Designing a nanobody against a plasmid stabilization protein

The target is a plasmid stabilization protein from unclassified Bacteroidota, possibly just one domain of it: MNIKLSPFAEQDLDESKEYYDQQKIGLGDEFISEIVEKFELIKQNPKQFPIQYKKMQKATLDRFSFGIFYIVKNLTIYVLGIFHSSRNPKTMKDRYKTQG

The starting nanobody, numbered sequentially along its chain, is: QVQLVESGGGLVQPGGSLRLSCAASGFTLSSYHISWVRQAPGEGFEWVSSIDADGNTPDGDSAKGRFTTSRDDAKNTLYLQMSNLQPEDTGVYYCATLVRDSSGYLEFSWGQGTQVTVSS

Every structure and binding outcome here comes from prediction, not measurement.

What would you expect A96E with D101S to do to the strength of binding? Probably weaken it greatly, compared with the starting design, our first reference. In the binder's CDR3, A96 rests against the target's V36, and D101 forms a salt bridge with the target's K4. The variant has no reliable pose. Placing a charge beside valine and removing an ion pair could each be costly.

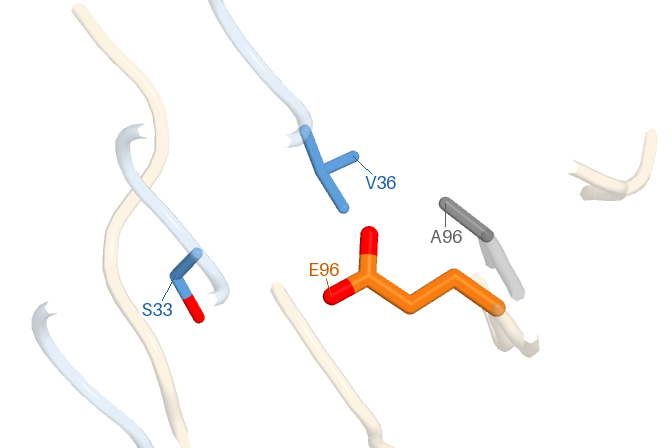
A96E near the target's S33 and V36, with the old side chain gray, the new one orange and target residues blue. Here and below, any dashes link polar atoms that lie close in one sampled model; the text follows the consensus of the predictions, so the two can differ.

Is the variant with L106V and F108V a gain or a loss for binding? Seemingly a large loss, by prediction. Both CDR3 positions keep their backbone hydrogen bonds, 106 to the target's L5 and 108 to its I3. But V108 no longer reaches the target's V36, E40 or K43, suggesting that backbone pairing cannot make up for lost side-chain packing.

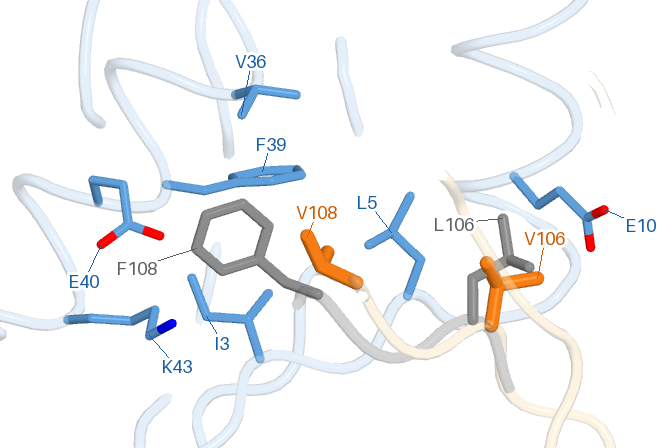
L106V and F108V with the target's I3, L5, E10, V36 and F39.

Does G104Y with L106F show enhanced affinity over the reference? Yes, predicted affinity is enhanced, and this variant becomes the reference. G104 in CDR3 only grazes the target's P7, whereas Y104 and F106 both lie against it. Aromatic faces suit proline rings, though this variant alone cannot say which substitution matters.

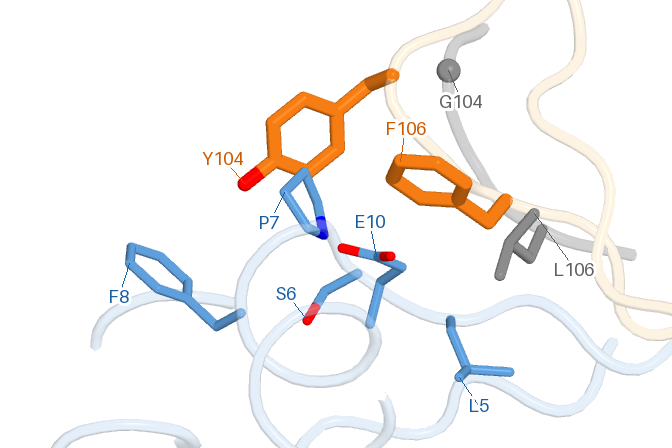
G104Y and L106F with the target's L5, P7 and E10.

What would you expect if Y105D and F106N were applied to the binder? Expect much weaker binding. Y105 in CDR3 covers the target's K4, L5, S6 and Y78, while aspartate merely brushes its K4 and E10. N106 loses the backbone bond to the target's L5 and the packing against P7 and E10. Small polar groups seem poor replacements for this pair of rings.

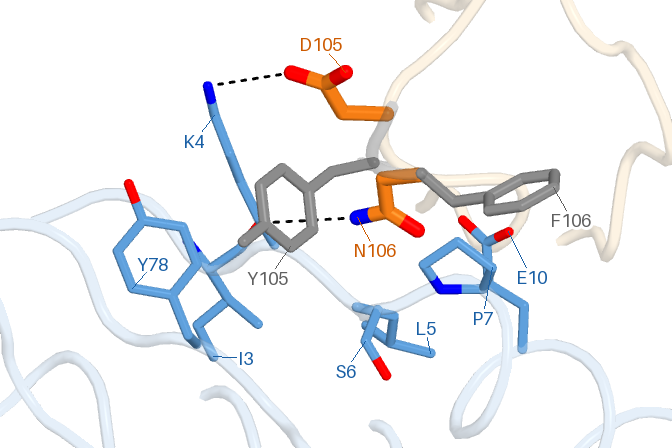
Y105D and F106N with the target's K4, L5, S6, P7, E10 and Y78.

If Y105G and F108A were adopted, would they be worth keeping? No, predicted binding declines steeply, and no dependable pose emerges. The variant strips away both the ring along the target's K4 to S6 and the ring against its L13, V36 and F39, probably leaving too little surface to bury.

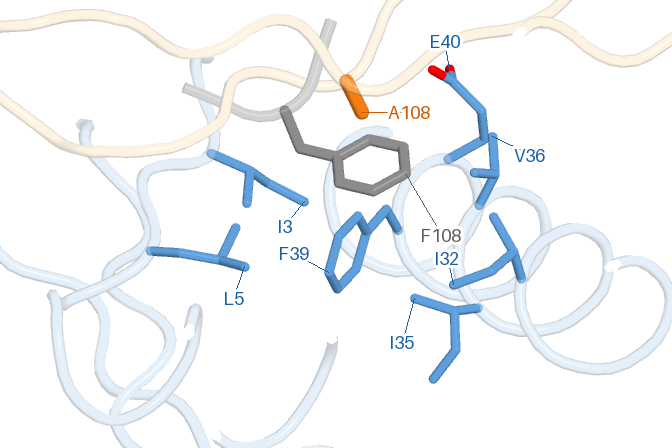
F108A with the target's I3, L5, V36 and F39.

What might F106L do to binding, if anything? Probably next to nothing, so the reference keeps F106. Leucine gives up the target's P7 but retains the backbone bond to L5 and the packing on E10. Since this variant differs from the start only by G104Y, the earlier gain appears to come mainly from Y104.

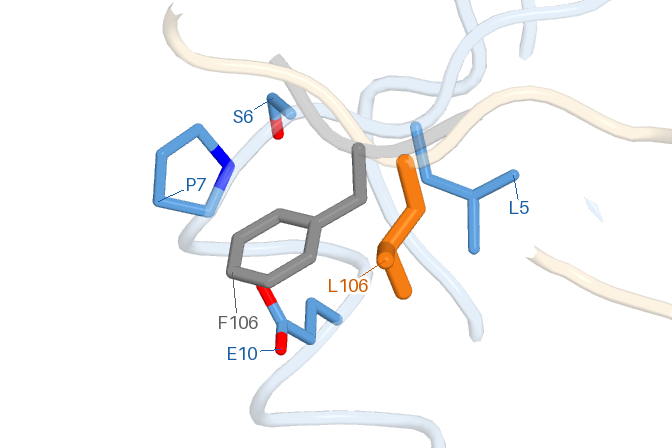
F106L with the target's L5, P7 and E10.

Would you call F106Y a gain or a loss? Seemingly a gain in predicted binding, and it is carried forward. Tyrosine makes the same contacts as phenylalanine with the target's L5, P7 and E10, while the binder's F108 adds packing against the target's I3. The hydroxyl has no evident partner, so the contacts leave this gain largely unexplained.

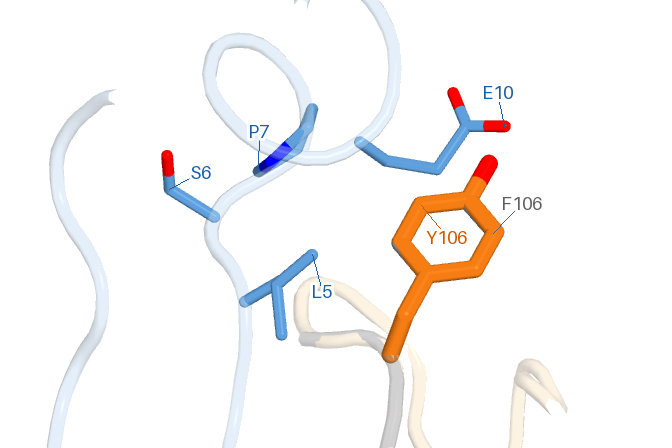
F106Y with the target's L5, P7 and E10.

Does Y106V with F108P bind more tightly than the reference? No, modelled affinity is greatly diminished. The pose shifts: V106 bonds to the backbone of the target's I3 instead of L5, and P108 lies against its V36, F39, E40 and K43. Proline has no backbone NH to donate, which may help push the strand pairing out of register.

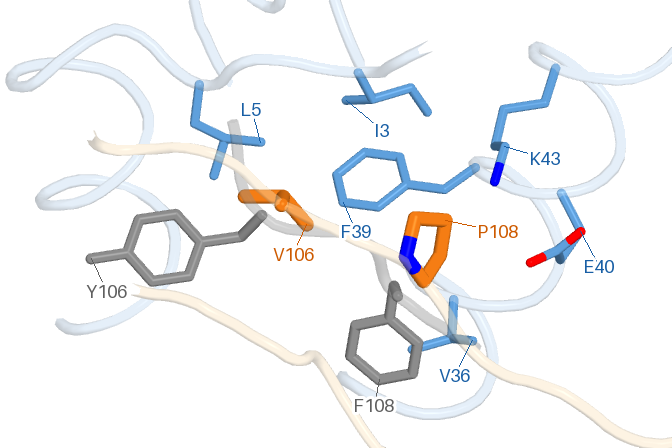
Y106V and F108P with the target's I3, L5, V36 and F39, the old binder laid onto the new pose.

What should we expect from L29V together with L98H? Expect stronger binding, probably, and both enter the reference. Position 29 in the binder's CDR1 makes no lasting target contact either way. In CDR3, L98 packs against the target's L5 and E10, whereas H98 hydrogen-bonds to E10 and touches L13. Histidine suits a spot with both acidic and hydrophobic neighbors, making it the likelier contributor, although neither substitution is tested alone.

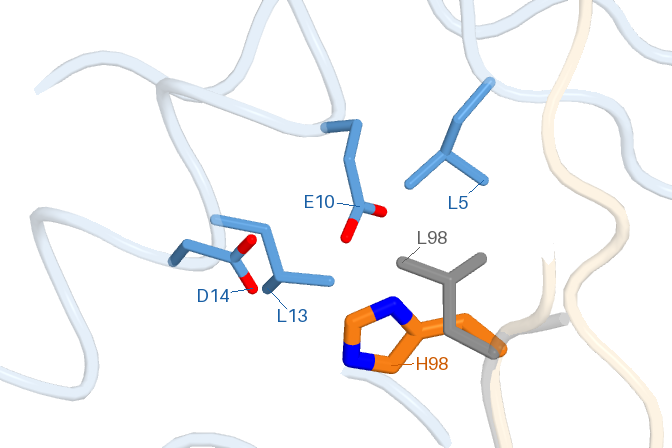
L98H with the target's L5, E10, L13 and D14.

Would F108Y be worth keeping? No, computed binding falls sharply. F108 now nestles among the target's I3, L5, L13, I35, V36 and F39. Tyrosine keeps the backbone bond but packs against only V36 and F39. This hydrophobic pocket apparently has neither room nor a partner for a hydroxyl.

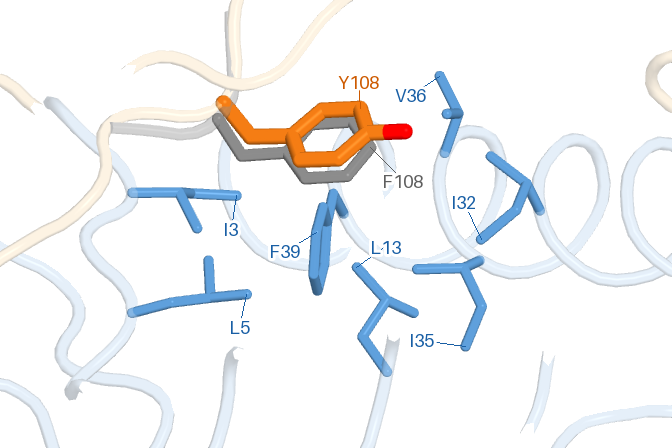
F108Y with the target's I3, L5, L13, I35, V36 and F39.

What would Y104G with Y106V do to the strength of binding? Probably weaken it a great deal. G104 all but loses the target's P7, while V106 still contacts its L5 and E10. The binder's H98 also loses its hold on the target's E10 and L13. The result fits the earlier gains from tyrosine at each position.

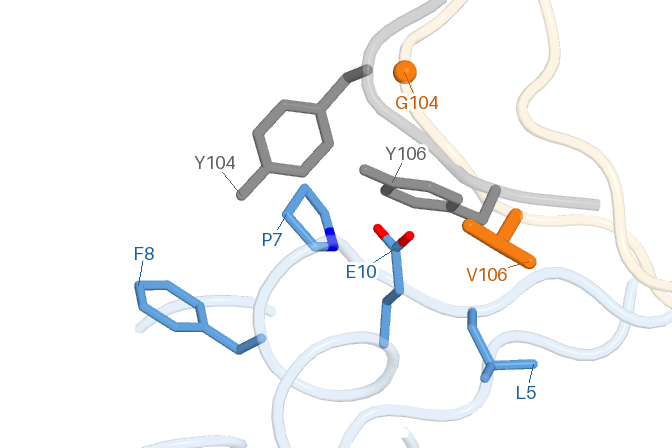
Y104G and Y106V with the target's L5, P7 and E10.

Is Y104R with E107G a gain or a loss? Seemingly a heavy loss in the prediction. Arginine hardly meets the target's P7, and glycine removes the salt bridge from E107 in CDR3 to the target's K4. Glycine may also loosen the strand beside the binder's F108, which loses packing on the target's I3 and I35.

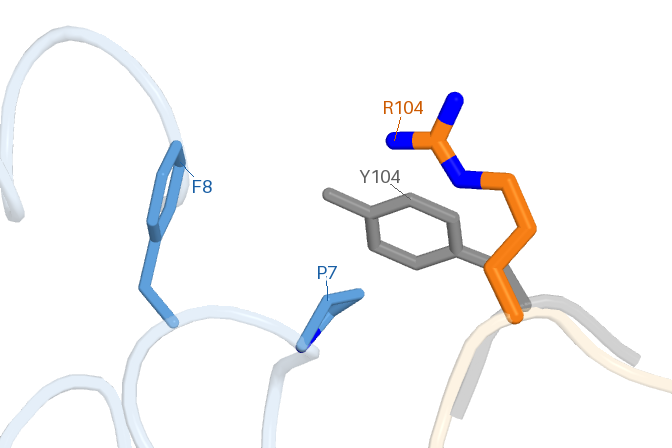
Y104R with the target's P7 and F8.

Does F108I show enhanced affinity over the reference? No, predicted affinity is much diminished, with no convincing pose. Isoleucine is hydrophobic but smaller and branched near the backbone. The pocket between the target's L5, L13 and F39 therefore seems to select for shape as well as hydrophobicity.

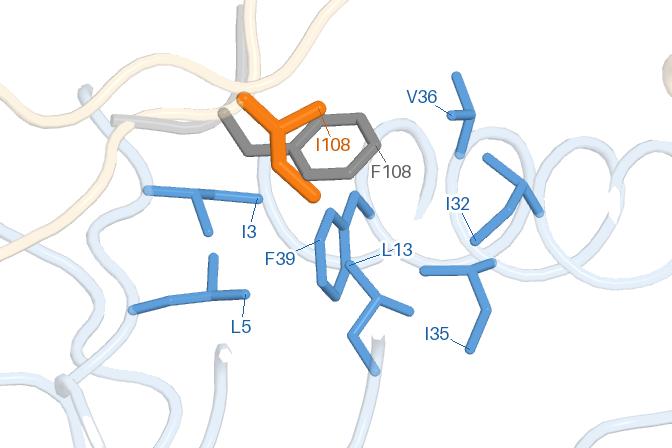
F108I with the target's I3, L5, L13, I35, V36 and F39.

What would you expect if Y106V and F108V were applied together? Expect far weaker binding. Both backbone bonds survive, but V108 falls short of the target's L13, I35 and V36, and the binder's H98 loses its bond to the target's E10. As with the earlier valine pair, the side chains look too small to fill the site.

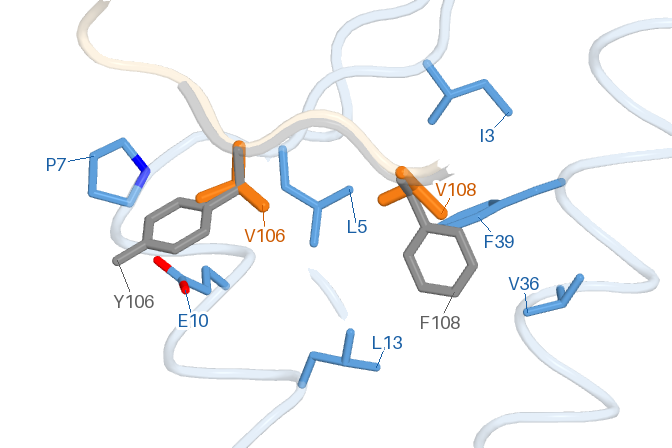
Y106V and F108V with the target's I3, L5, E10, L13, V36 and F39.

If D101E and F108Y were adopted, would they be worth keeping? No, modelled binding drops steeply. E101 preserves the salt bridge to the target's K4, while Y108 again loses packing on its I3, L5, L13 and I35. F108Y alone is enough for a large predicted loss, so little can be learned about D101E.

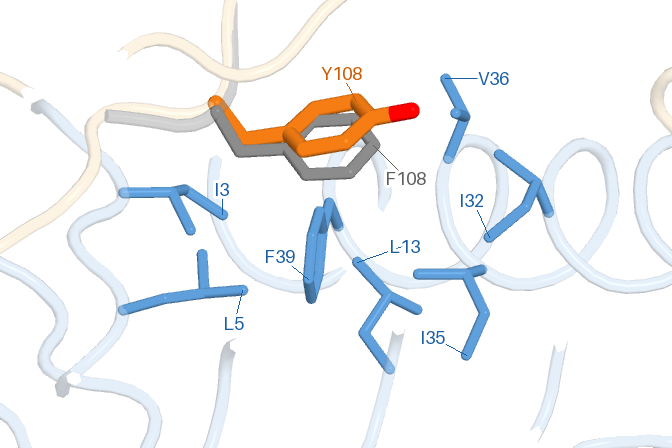
F108Y beside the target's I3, L5, L13, I35, V36 and F39.

What do you suppose Y106K does to binding? Probably weakens it considerably. Lysine keeps the backbone bond to the target's L5 and adds a salt bridge with its E10. However, the binder's H98 loses its bond to E10, and its E107 loses the target's K4. Lysine may compete with histidine for the same acid while offering less packing surface than a ring.

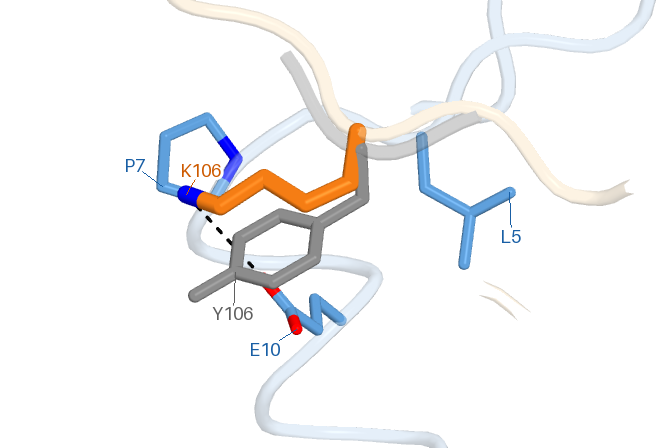
Y106K with the target's L5, P7 and E10.

Is Y106L with F108L a gain or a loss, in your view? Seemingly a large predicted loss, with no trustworthy pose. Leucine at 106 earlier matched phenylalanine, which tyrosine then surpassed, so some cost is expected there. The rest may come from leucine fitting the pocket around the target's F39 poorly.

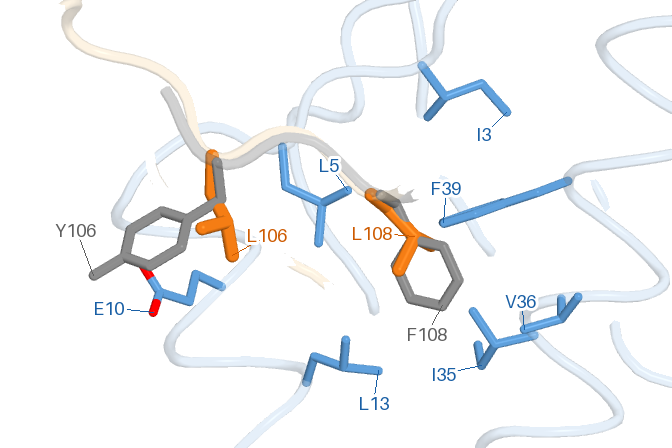
Y106L and F108L with the target's I3, L5, E10, L13, V36 and F39.

Does Y105R with Y106V improve on the reference's affinity? No, computed affinity is greatly diminished, and the pose is uncertain. Both rings along the target's K4 to E10 stretch are gone, and arginine would bring a positive charge near its K4. Either substitution could be responsible.

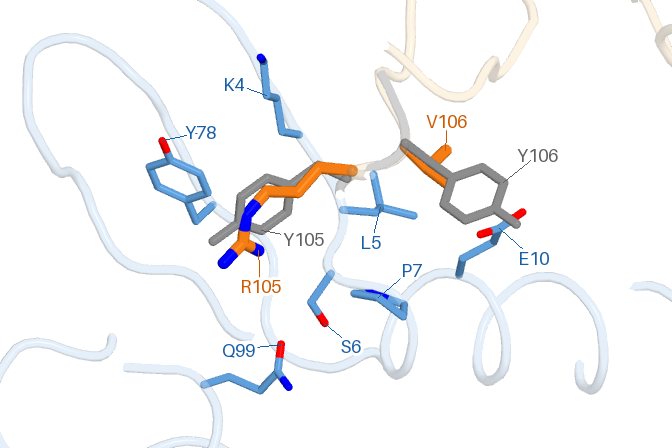
Y105R and Y106V with the target's K4, L5, S6, E10 and Y78.

What would you expect if H33W were applied to the binder? Expect weaker binding, likely. In CDR1, H33 touches the target's K17 and hydrogen-bonds to its D29. Tryptophan keeps both and adds packing against D29 and I32. Elsewhere, the binder's E107 loses the target's K4 and its W110 loses I3, so the bulkier ring may disturb the overall fit.

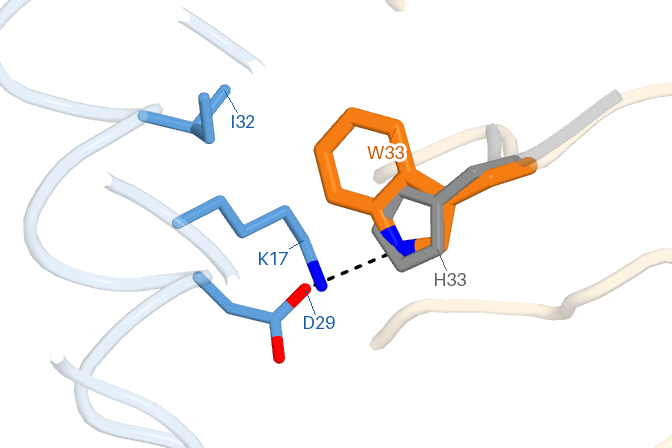
H33W with the target's K17, D29 and I32.

Which design comes out best overall? The one carrying L29V, L98H, G104Y and L106Y, which has a confidently modelled interface and is predicted to bind far better than the start: QVQLVESGGGLVQPGGSLRLSCAASGFTVSSYHISWVRQAPGEGFEWVSSIDADGNTPDGDSAKGRFTTSRDDAKNTLYLQMSNLQPEDTGVYYCATHVRDSSYYYEFSWGQGTQVTVSS

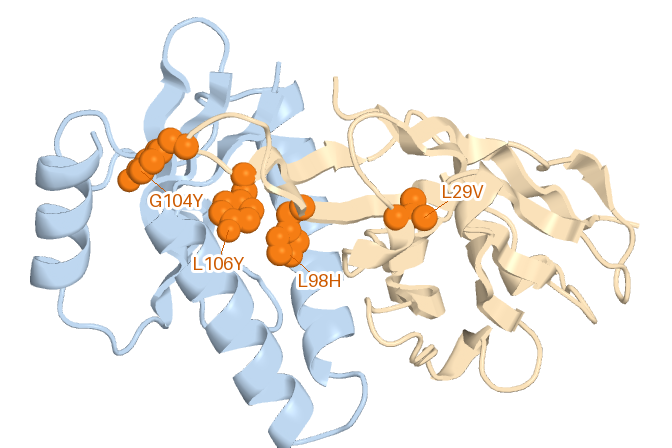
The whole final complex, with the target pale blue, the binder pale orange and side chains that differ from the start as orange spheres.

What does this target want from a binder? The predictions favor a CDR3 that pairs its backbone with the target's I3 and L5 and sets phenylalanine at 108 into the neighboring hydrophobic pocket. They favor tyrosine at 104 against the target's P7 and at 106 against its E10. The best design also keeps Y105 along the target's K4 to S6, H98 bonded to its E10, and the acids D101 and E107 beside its K4, though these positions are only ever changed alongside others.

Outside CDR3, the predictions prefer histidine to tryptophan at 33, facing the target's D29. The binder's framework residues V37, F45, W47 and W110 cover the target's helix from D29 to K43, but their individual roles are untested. The models argue against lysine at 106, against tyrosine or isoleucine at 108, and against trading the CDR3 rings for small or charged side chains, even when the backbone bonds survive.